Client: An arginine on a strand of EsaM, from Pseudomonadota, meets a glutamate, a methionine and a phenylalanine of my antibody Fv. What does the site around it want?

The target is: MDLQWQRQTELWLRLMGASPQPSANSLTLNRGRDRVFLEQDQGRARLTLARSLPVPQRQPTLLRLLQLLQPEAGGGIPLRTWLAGDALWISAAAPPDSGAEQWTELARRQRRLLDRVMENPNENGQ

The starting design is: VH: QVQLVQSGAEVKKPGASVKVSCKAFGYTFTDYSIHWVRQAPGQGLEWVGWILPSRRLTNYAQKFQGRVTMTRDTSISTAYMELSRLRSDDTAVYYCARELMQYFRLDIWGQGTMVTVSS VL: DIQMTQSPSSVSASVGDRVTIACRASESISDDLNWYQQRPGKAPQLLIYAASNLESGVPSRFSGSGSGTDFTLTINSLQPEDFATYYCQQSDYMHWTFGGGTKLEIK

Structure prediction before any mutation:
């Protein structure tokens, strides 16, 4: 584990409002109803978000998310999404040479995208 | 029936290692995280760490970094926790538990494995 | 790490009594608090999640309340099977922490 990765992961934890954790090739945080993963993937950071969904909402939410996936939705970064277990997953590799601030923004963008999809007028709140 | 069944009690000397197993029944093992929680005699619960079997991701409490390794064998739906360089204060019952990501709760617990470390 | 402080550490009560157990977090955890029951010689069992939601199969005499830093577990009309140790646990940050436990003993 290199020193730059250690420095950036320590900063990322602070920016995410997390308690200090030992640096590792992968880190995991809970944020509200979301679990956020930071992994080292082929020399780049990978940011993944998972949110638990009730069974009836899983497929419709995935489909709505897939309809909204544009390069702009990830700030020009390709996003991947899938269902596993009781959760919807969104993942992307961060740009090369990025650091904690870009990783934090990518994680927040993934969350905002999922929140946008979940604000469906067809939910029982309408 | 959904359940977690753990390996039997272990007696070890200081400096040795122990590997506790946790076999899942009645659900898709790779769909849920497994946590390990320990309890020294007469003491409270202490979180050791966590593994996501589908991606082999782990997170360990700082106290156990460098001494604990969590692994799994998906072909037999089994999680493992290995603790090395054992000390007498590692004497405890070690539990595995399944996490539901909805509200991050431990809904199913194994029966526990007593690990005794004595000279 | 977030420290969880339970009080009291033990309480004696009779069948039929109402008991309240407190849990305090060292910093705000919203409603990300779970309660577990541990009977002697048994594994813990989940009672309450997200501060106030009863897990499936838990009797309605159990209730939870609170948010932020201060939480309570209340047991109305104690039954013989309720004499156990109760633990709160924060699930807001991944380095999970448990309270020290509250042992409920028969008077």
């Amino acid at each position: 584990m290199d020193l730059q990765w250690q420095r950036q992961t320590e900063l990322w934890l602070r920016l995410m409002g997390a308690s200090p954790q030992p640096s590792a090739n992968s880190l995991t945080l809970n944020r509200g109803r979301d679990r956020v993963f930071l992994e080292q993937d082929q020399g780049r950071a990978r940011l993944t978000l998972a949110r638990s969904l009730p069974v009836p909402q899983r497929q419709p939410t995935l489909l709505r998310l897939l309809q909204l996936l544009q390069p702009e939705a990830g700030g020009g970064i390709p996003l991947r999404t899938w269902l596993a277990g009781d959760a919807l997953w969104i993942s992307a590799a961060a740009p090369p040479d990025s650091g904690a601030e870009q990783w934090t923004e990518l994680a927040r963008r993934q969350r905002r995208l999922l929140d946008r999809v979940m604000e469906n007028p067809n939910e029982n709140g309408q | 029936q959904v359940q977690l069944v753990q390996s039997g009690a272990e007696v070890k000397k200081p400096g040795a290692s122990v590997k506790v197993s946790c076999k899942a029944f009645g659900y898709t093992f790779t769909d849920y995280s497994i946590h390990w929680v320990r309890q020294a005699p007469g003491q409270g619960l202490e979180w050791v760490g966590w593994i996501l079997p589908s991606r082999r991701l782990t997170n360990y409490a700082q106290k156990f970094q460098g001494r604990v390794t969590m692994t799994r064998d998906t072909s037999i739906s089994t999680a493992y926790m290995e603790l090395s360089r054992l000390r007498s204060d590692d004497t405890a019952v070690y539990y595995c538990a399944r996490e539901l990501m909805q509200y991050f709760r431990l809904d199913i617990w194994g029966q526990g494995t007593m690990v005794t470390v004595s000279s | 790490d977030i420290q969880m402080t339970q009080s009291p550490s033990s309480v004696s009560a009779s069948v039929g009594d109402r008991v309240t157990i407190a849990c305090r977090a060292s910093e705000s955890i919203s409603d990300d608090l779970n309660w577990y029951q541990q009977r002697p010689g048994k594994a813990p069992q989940l009672l309450i999640y997200a501060a106030s939601n009863l897990e499936s199969g838990v009797p309605s005499r159990f209730s939870g309340s609170g948010s932020g830093t201060d939480f309570t577990l209340t047991i109305n009309s104690l039954q013989p099977e309720d004499f156990a140790t109760y633990y709160c646990q924060q699930s807001d940050y991944m380095h999970w922490t448990f309270g020290g436990g509250t042992k409920l003993e028969i008077k």

Consultant: Every structure and binding outcome here is a prediction, with no measurement behind it. That arginine is Arg35. Numbering is sequential along each chain; antibody residues are marked heavy or light, and the rest are EsaM's.

Client: Heavy Leu57 rests on Ser26, Phe37 and Glu39. Would Leu57Ile change binding?

Consultant: Yes, predicted binding is stronger, making this mutant the incumbent, the design that further mutations build on. Isoleucine keeps those partners, so its branching may simply fit the strands better. Heavy Met101 also gains a backbone hydrogen bond to Asp86, while heavy Arg55 nears the like-charged Arg46.

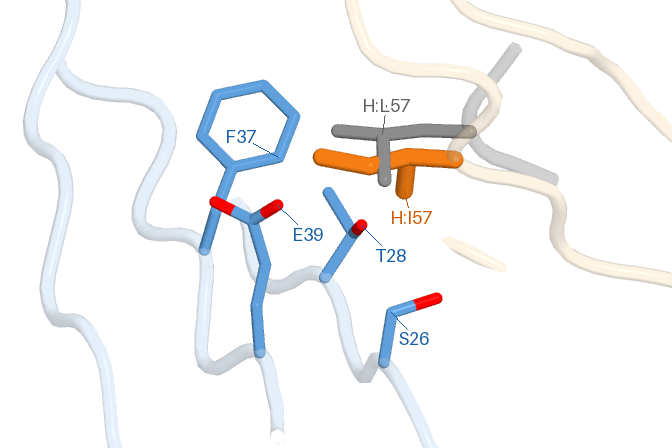
Heavy Leu57Ile, old side chain gray and new orange, with target Ser26, Thr28, Phe37 and Glu39 in blue. Only one of the repeated predictions is pictured each time, with dashes for its possible hydrogen bonds; the discussion ignores those that don't recur across predictions.

Client: Heavy Leu52 lies against Phe37 and Trp89. What's the verdict on Leu52Val?

Consultant: Unfavorable: weaker computed binding, so leucine stays. Valine only grazes Phe37 and is probably too short to cover both rings.

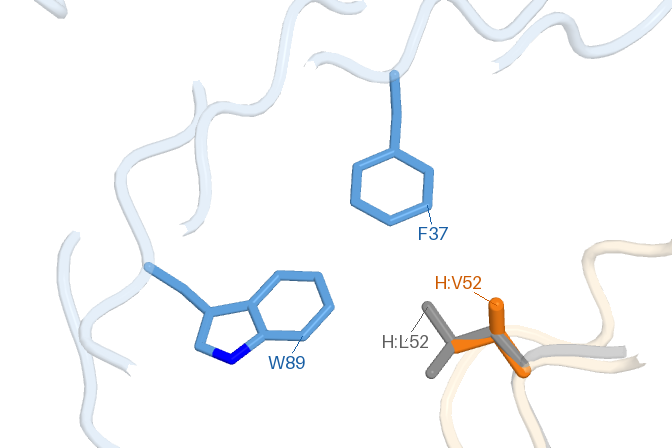
Heavy Leu52Val with target Phe37 and Trp89.

Client: Heavy Tyr32 sits on Gly85, in a target loop. Does Tyr32His make the antibody stickier?

Consultant: No, it is predicted to be far less sticky, and tyrosine stays. No reliable bound arrangement emerges, so contacts cannot explain the loss. Perhaps a smaller, more polar ring covers the glycine poorly.

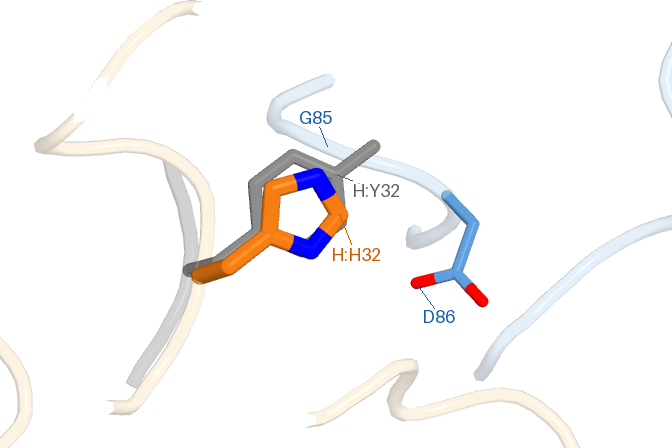
Heavy Tyr32His with target Gly85 and Asp86.

Client: Heavy Arg56 has no lasting contact, and light Met94 leans on Arg35. Would heavy Arg56Ser with light Met94Val bind any differently?

Consultant: Yes, more strongly in the model, and both are carried forward. Ser56 on the heavy chain stays clear, while the valine settles on Thr28. A compact side chain may suit that spot, but neither mutation can be credited alone.

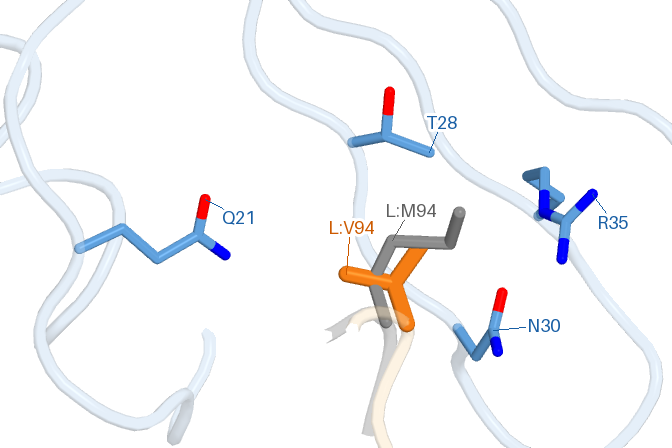
Light Met94Val with target Gln21, Thr28, Asn30 and Arg35.

Client: Heavy Ser33 brushes Arg35. What's the verdict on Ser33Thr?

Consultant: Indifferent: no real predicted change, so the incumbent stands. Threonine's contact is just as faint, suggesting its extra methyl finds little to do.

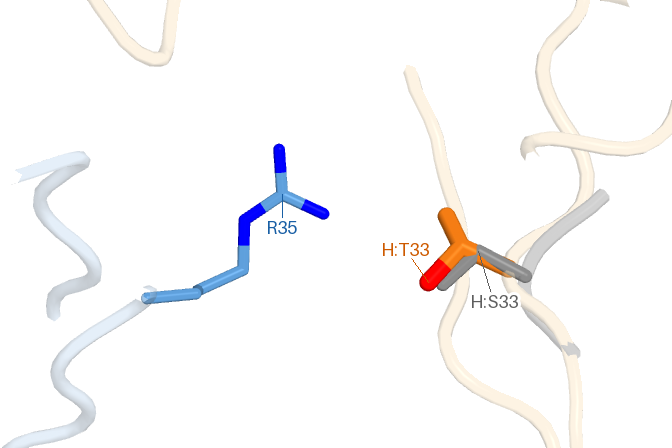
Heavy Ser33Thr with target Arg35.

Client: Light Asp92 hardly reaches Asn30. Is Asp92Lys stickier?

Consultant: Yes, it is computed to be stickier and becomes the incumbent. Lysine also only skims Asn30, though light Val94 gains contact with Leu29. A charge effect is plausible, but no new salt bridge explains it.

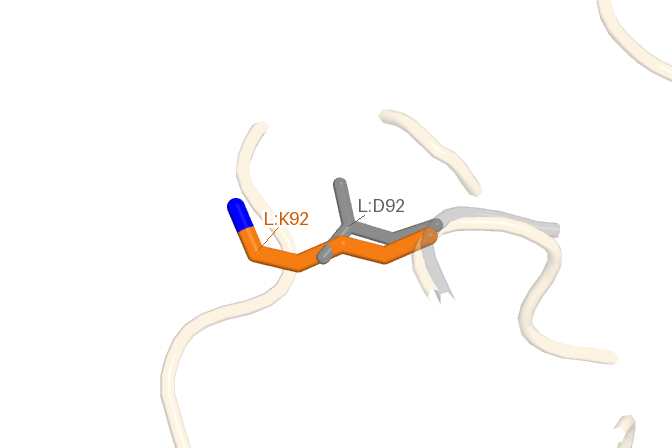
Light Asp92Lys, with no target residue near enough to draw.

Client: Heavy Tyr32 covers Gly85, heavy Ser33 grazes Arg35, and light Trp96 grazes Asn30. Would heavy Tyr32Leu and Ser33Asn with light Trp96Thr alter binding?

Consultant: Yes, modelled binding strengthens, and all three join the incumbent. Leucine still covers Gly85, asparagine brushes Arg35, and threonine has no steady partner. Light Lys92 gains a backbone hydrogen bond to Asn30, while heavy Trp50 leaves Arg35 and Phe37. The loops may be reseating, but the individual contributions cannot be separated.

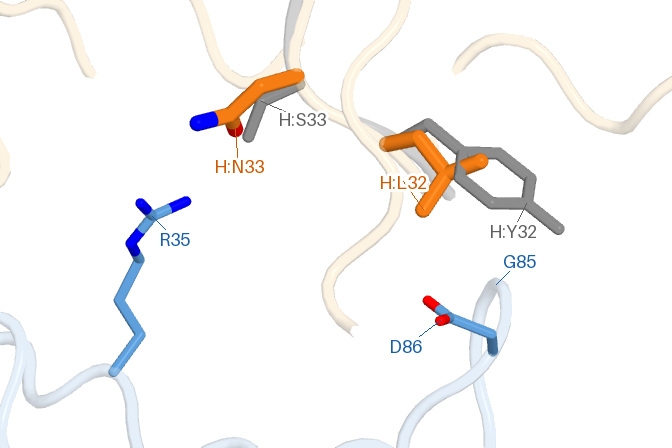
Heavy Tyr32Leu and Ser33Asn with target Arg35, Gly85 and Asp86.

Client: Heavy Ile57 touches Ser26, Phe37 and Glu39; heavy Met101 touches Arg35, Ala50 and Ala87 and bonds to Asp86. What's the verdict on Ile57Asn plus Met101His?

Consultant: Unfavorable: weaker predicted binding, so neither is kept. Asparagine hydrogen-bonds to Ser26 and retains Phe37 but loses Glu39. Histidine keeps Asp86 and Ala87 but trades Arg35 and Ala50 for Trp89. Heavy Asn59 also loses its hydrogen bond to Thr28. Poorer nonpolar packing at either mutated position could be responsible.

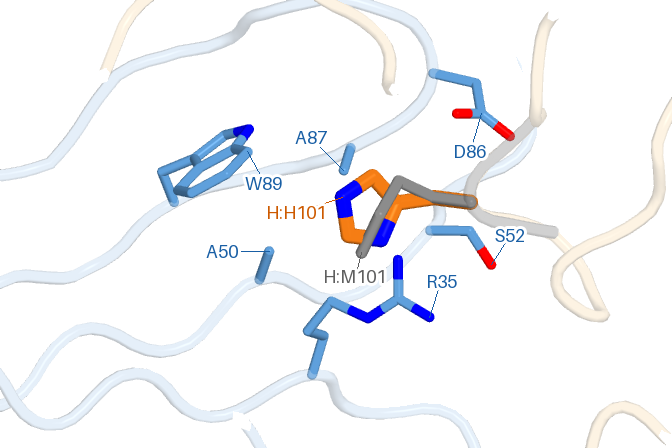
Heavy Met101His with target Arg35, Ala50, Ser52, Asp86, Ala87 and Trp89.

Client: Light Tyr93 skims Asn30. Does Tyr93Asn add stickiness?

Consultant: No, it is expected to be about equally sticky, and the incumbent stays. Asparagine skims Asn30 too, so the ring seems dispensable.

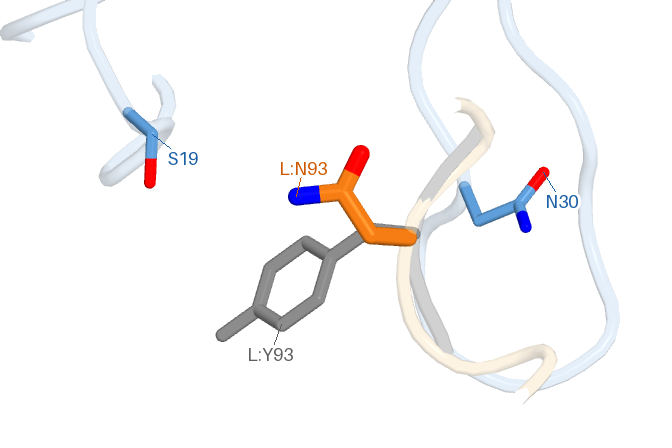
Light Tyr93Asn with target Ser19 and Asn30.

Client: Heavy Gln102 makes a backbone hydrogen bond to Asp86. Would Gln102Ala bind differently?

Consultant: No, essentially no differently by prediction, so glutamine remains. Alanine keeps the bond, which presumably needs no particular side chain.

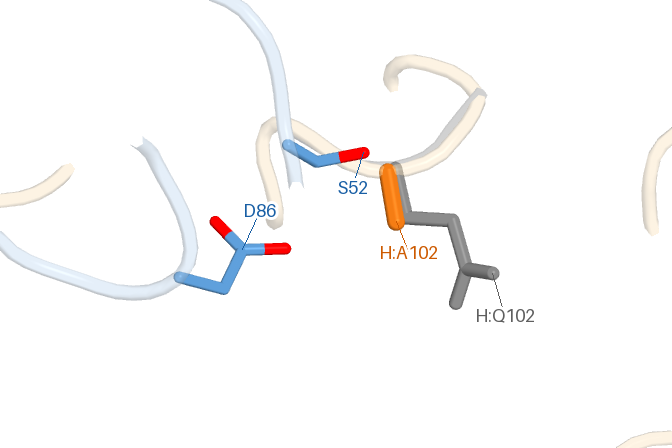
Heavy Gln102Ala with target Ser52 and Asp86.

Client: Heavy Asn59 hydrogen-bonds to Thr28, and heavy Gln102 to Asp86. What's the verdict on Asn59Thr with Gln102Asn?

Consultant: Indifferent: no real computed change, and neither is adopted. The backbone bond to Asp86 survives, while threonine merely brushes Thr28. That lost hydrogen bond may be worth little, unless the mutations offset each other.

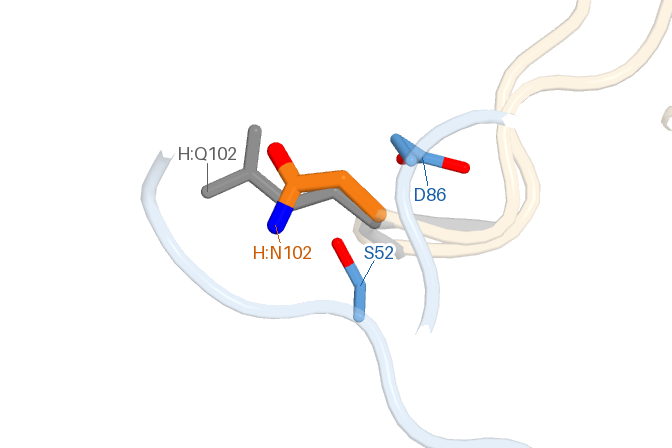
Heavy Gln102Asn with target Ser52 and Asp86.

Client: Light Lys92 has its backbone bond to Asn30. Is Lys92Tyr stickier?

Consultant: No, about equally sticky in the model, so lysine stays. Tyrosine only grazes Asn30. Since a neutral residue serves as well, the earlier gain may reflect removing aspartate more than adding positive charge.

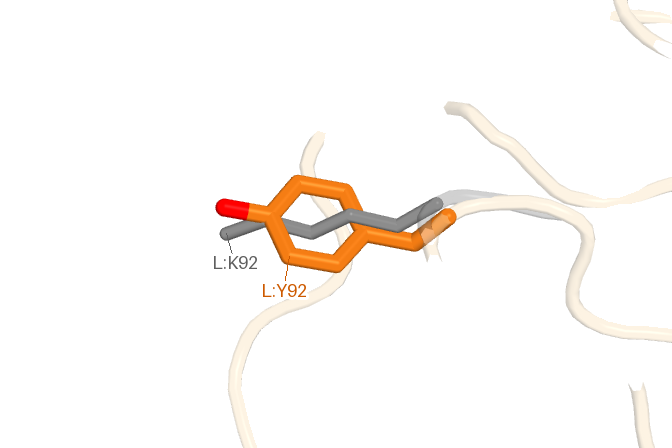
Light Lys92Tyr, with no target residue close enough to show.

Client: Heavy Leu32 rests on Gly85, and light Ser91 makes a backbone hydrogen bond to Asn30. Would heavy Leu32Lys with light Ser91Arg change binding?

Consultant: Yes, predicted binding is far weaker, and the incumbent holds. Arginine keeps the bond, but lysine scarcely meets Gly85 and Asp86. Heavy Leu52, Ile57 and Asn59 lose target Trp89, Glu39 and Thr28, respectively. Either long, charged side chain might be shifting the whole interface.

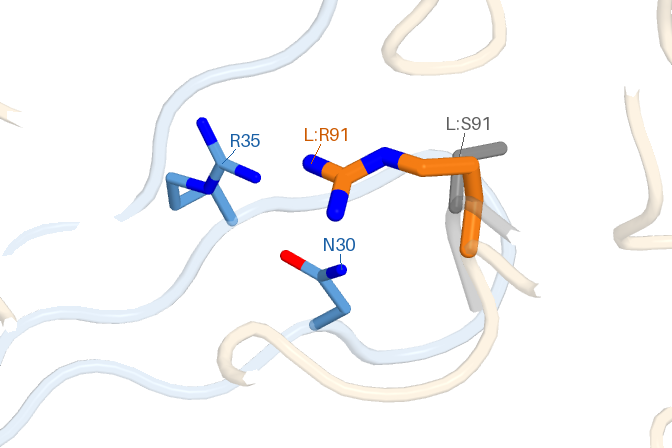
Light Ser91Arg with target Asn30 and Arg35.

Client: Heavy Glu99 forms a salt bridge with Arg35, and heavy Phe104 lies against Asn30 and Arg35. What's the verdict on Glu99Tyr plus Phe104Asp?

Consultant: Unfavorable: far weaker predicted binding, so both are dropped. The mutant has no dependable placement from which to read contacts. Removing both the arginine's charge partner and its aromatic neighbor is a likely cause, though their shares are unknown.

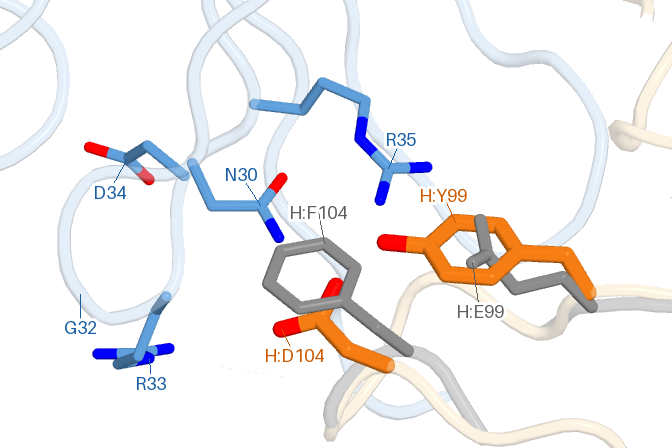
Heavy Glu99Tyr and Phe104Asp, laid onto the incumbent's pose, with target Asn30, Gly32, Arg33, Asp34 and Arg35.

Client: Which design comes out best?

Consultant: The incumbent carrying heavy Tyr32Leu, Ser33Asn, Arg56Ser and Leu57Ile with light Asp92Lys, Met94Val and Trp96Thr. It is predicted to bind far better than the start, with a confidently modelled interface.

Its sequence is: VH: QVQLVQSGAEVKKPGASVKVSCKAFGYTFTDLNIHWVRQAPGQGLEWVGWILPSRSITNYAQKFQGRVTMTRDTSISTAYMELSRLRSDDTAVYYCARELMQYFRLDIWGQGTMVTVSS VL: DIQMTQSPSSVSASVGDRVTIACRASESISDDLNWYQQRPGKAPQLLIYAASNLESGVPSRFSGSGSGTDFTLTINSLQPEDFATYYCQQSKYVHTTFGGGTKLEIK

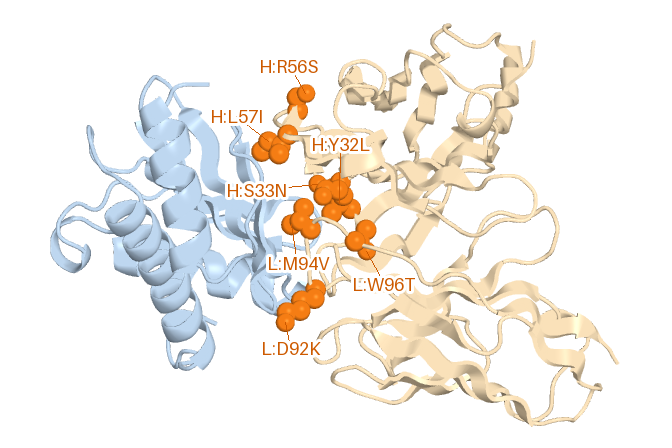
The final complex, EsaM pale blue and antibody pale orange, with side chains that differ from the start as orange spheres.

Client: So what does EsaM want from a binder?

Consultant: The predictions favor surrounding Arg35 with an acid at heavy 99 and nonpolar bulk at heavy 101 and 104, though these positions change only in combinations. Around Phe37 they favor leucine at heavy 52, long enough to reach Trp89, and isoleucine at heavy 57, with heavy Arg55 pairing with Glu39. Gly85 accepts leucine or tyrosine at heavy 32. Light Val94 covers Thr28 and Leu29, while light 91 and 92 make backbone bonds to Asn30. Heavy 102 and light 93 appear tolerant.

They disfavor shortening heavy 52, histidine at heavy 32 and aspartate at light 92. On paired evidence only, they also disfavor polar replacements at heavy 57 and 101, positive charges at heavy 32 and light 91, and giving up the glutamate and phenylalanine beside Arg35.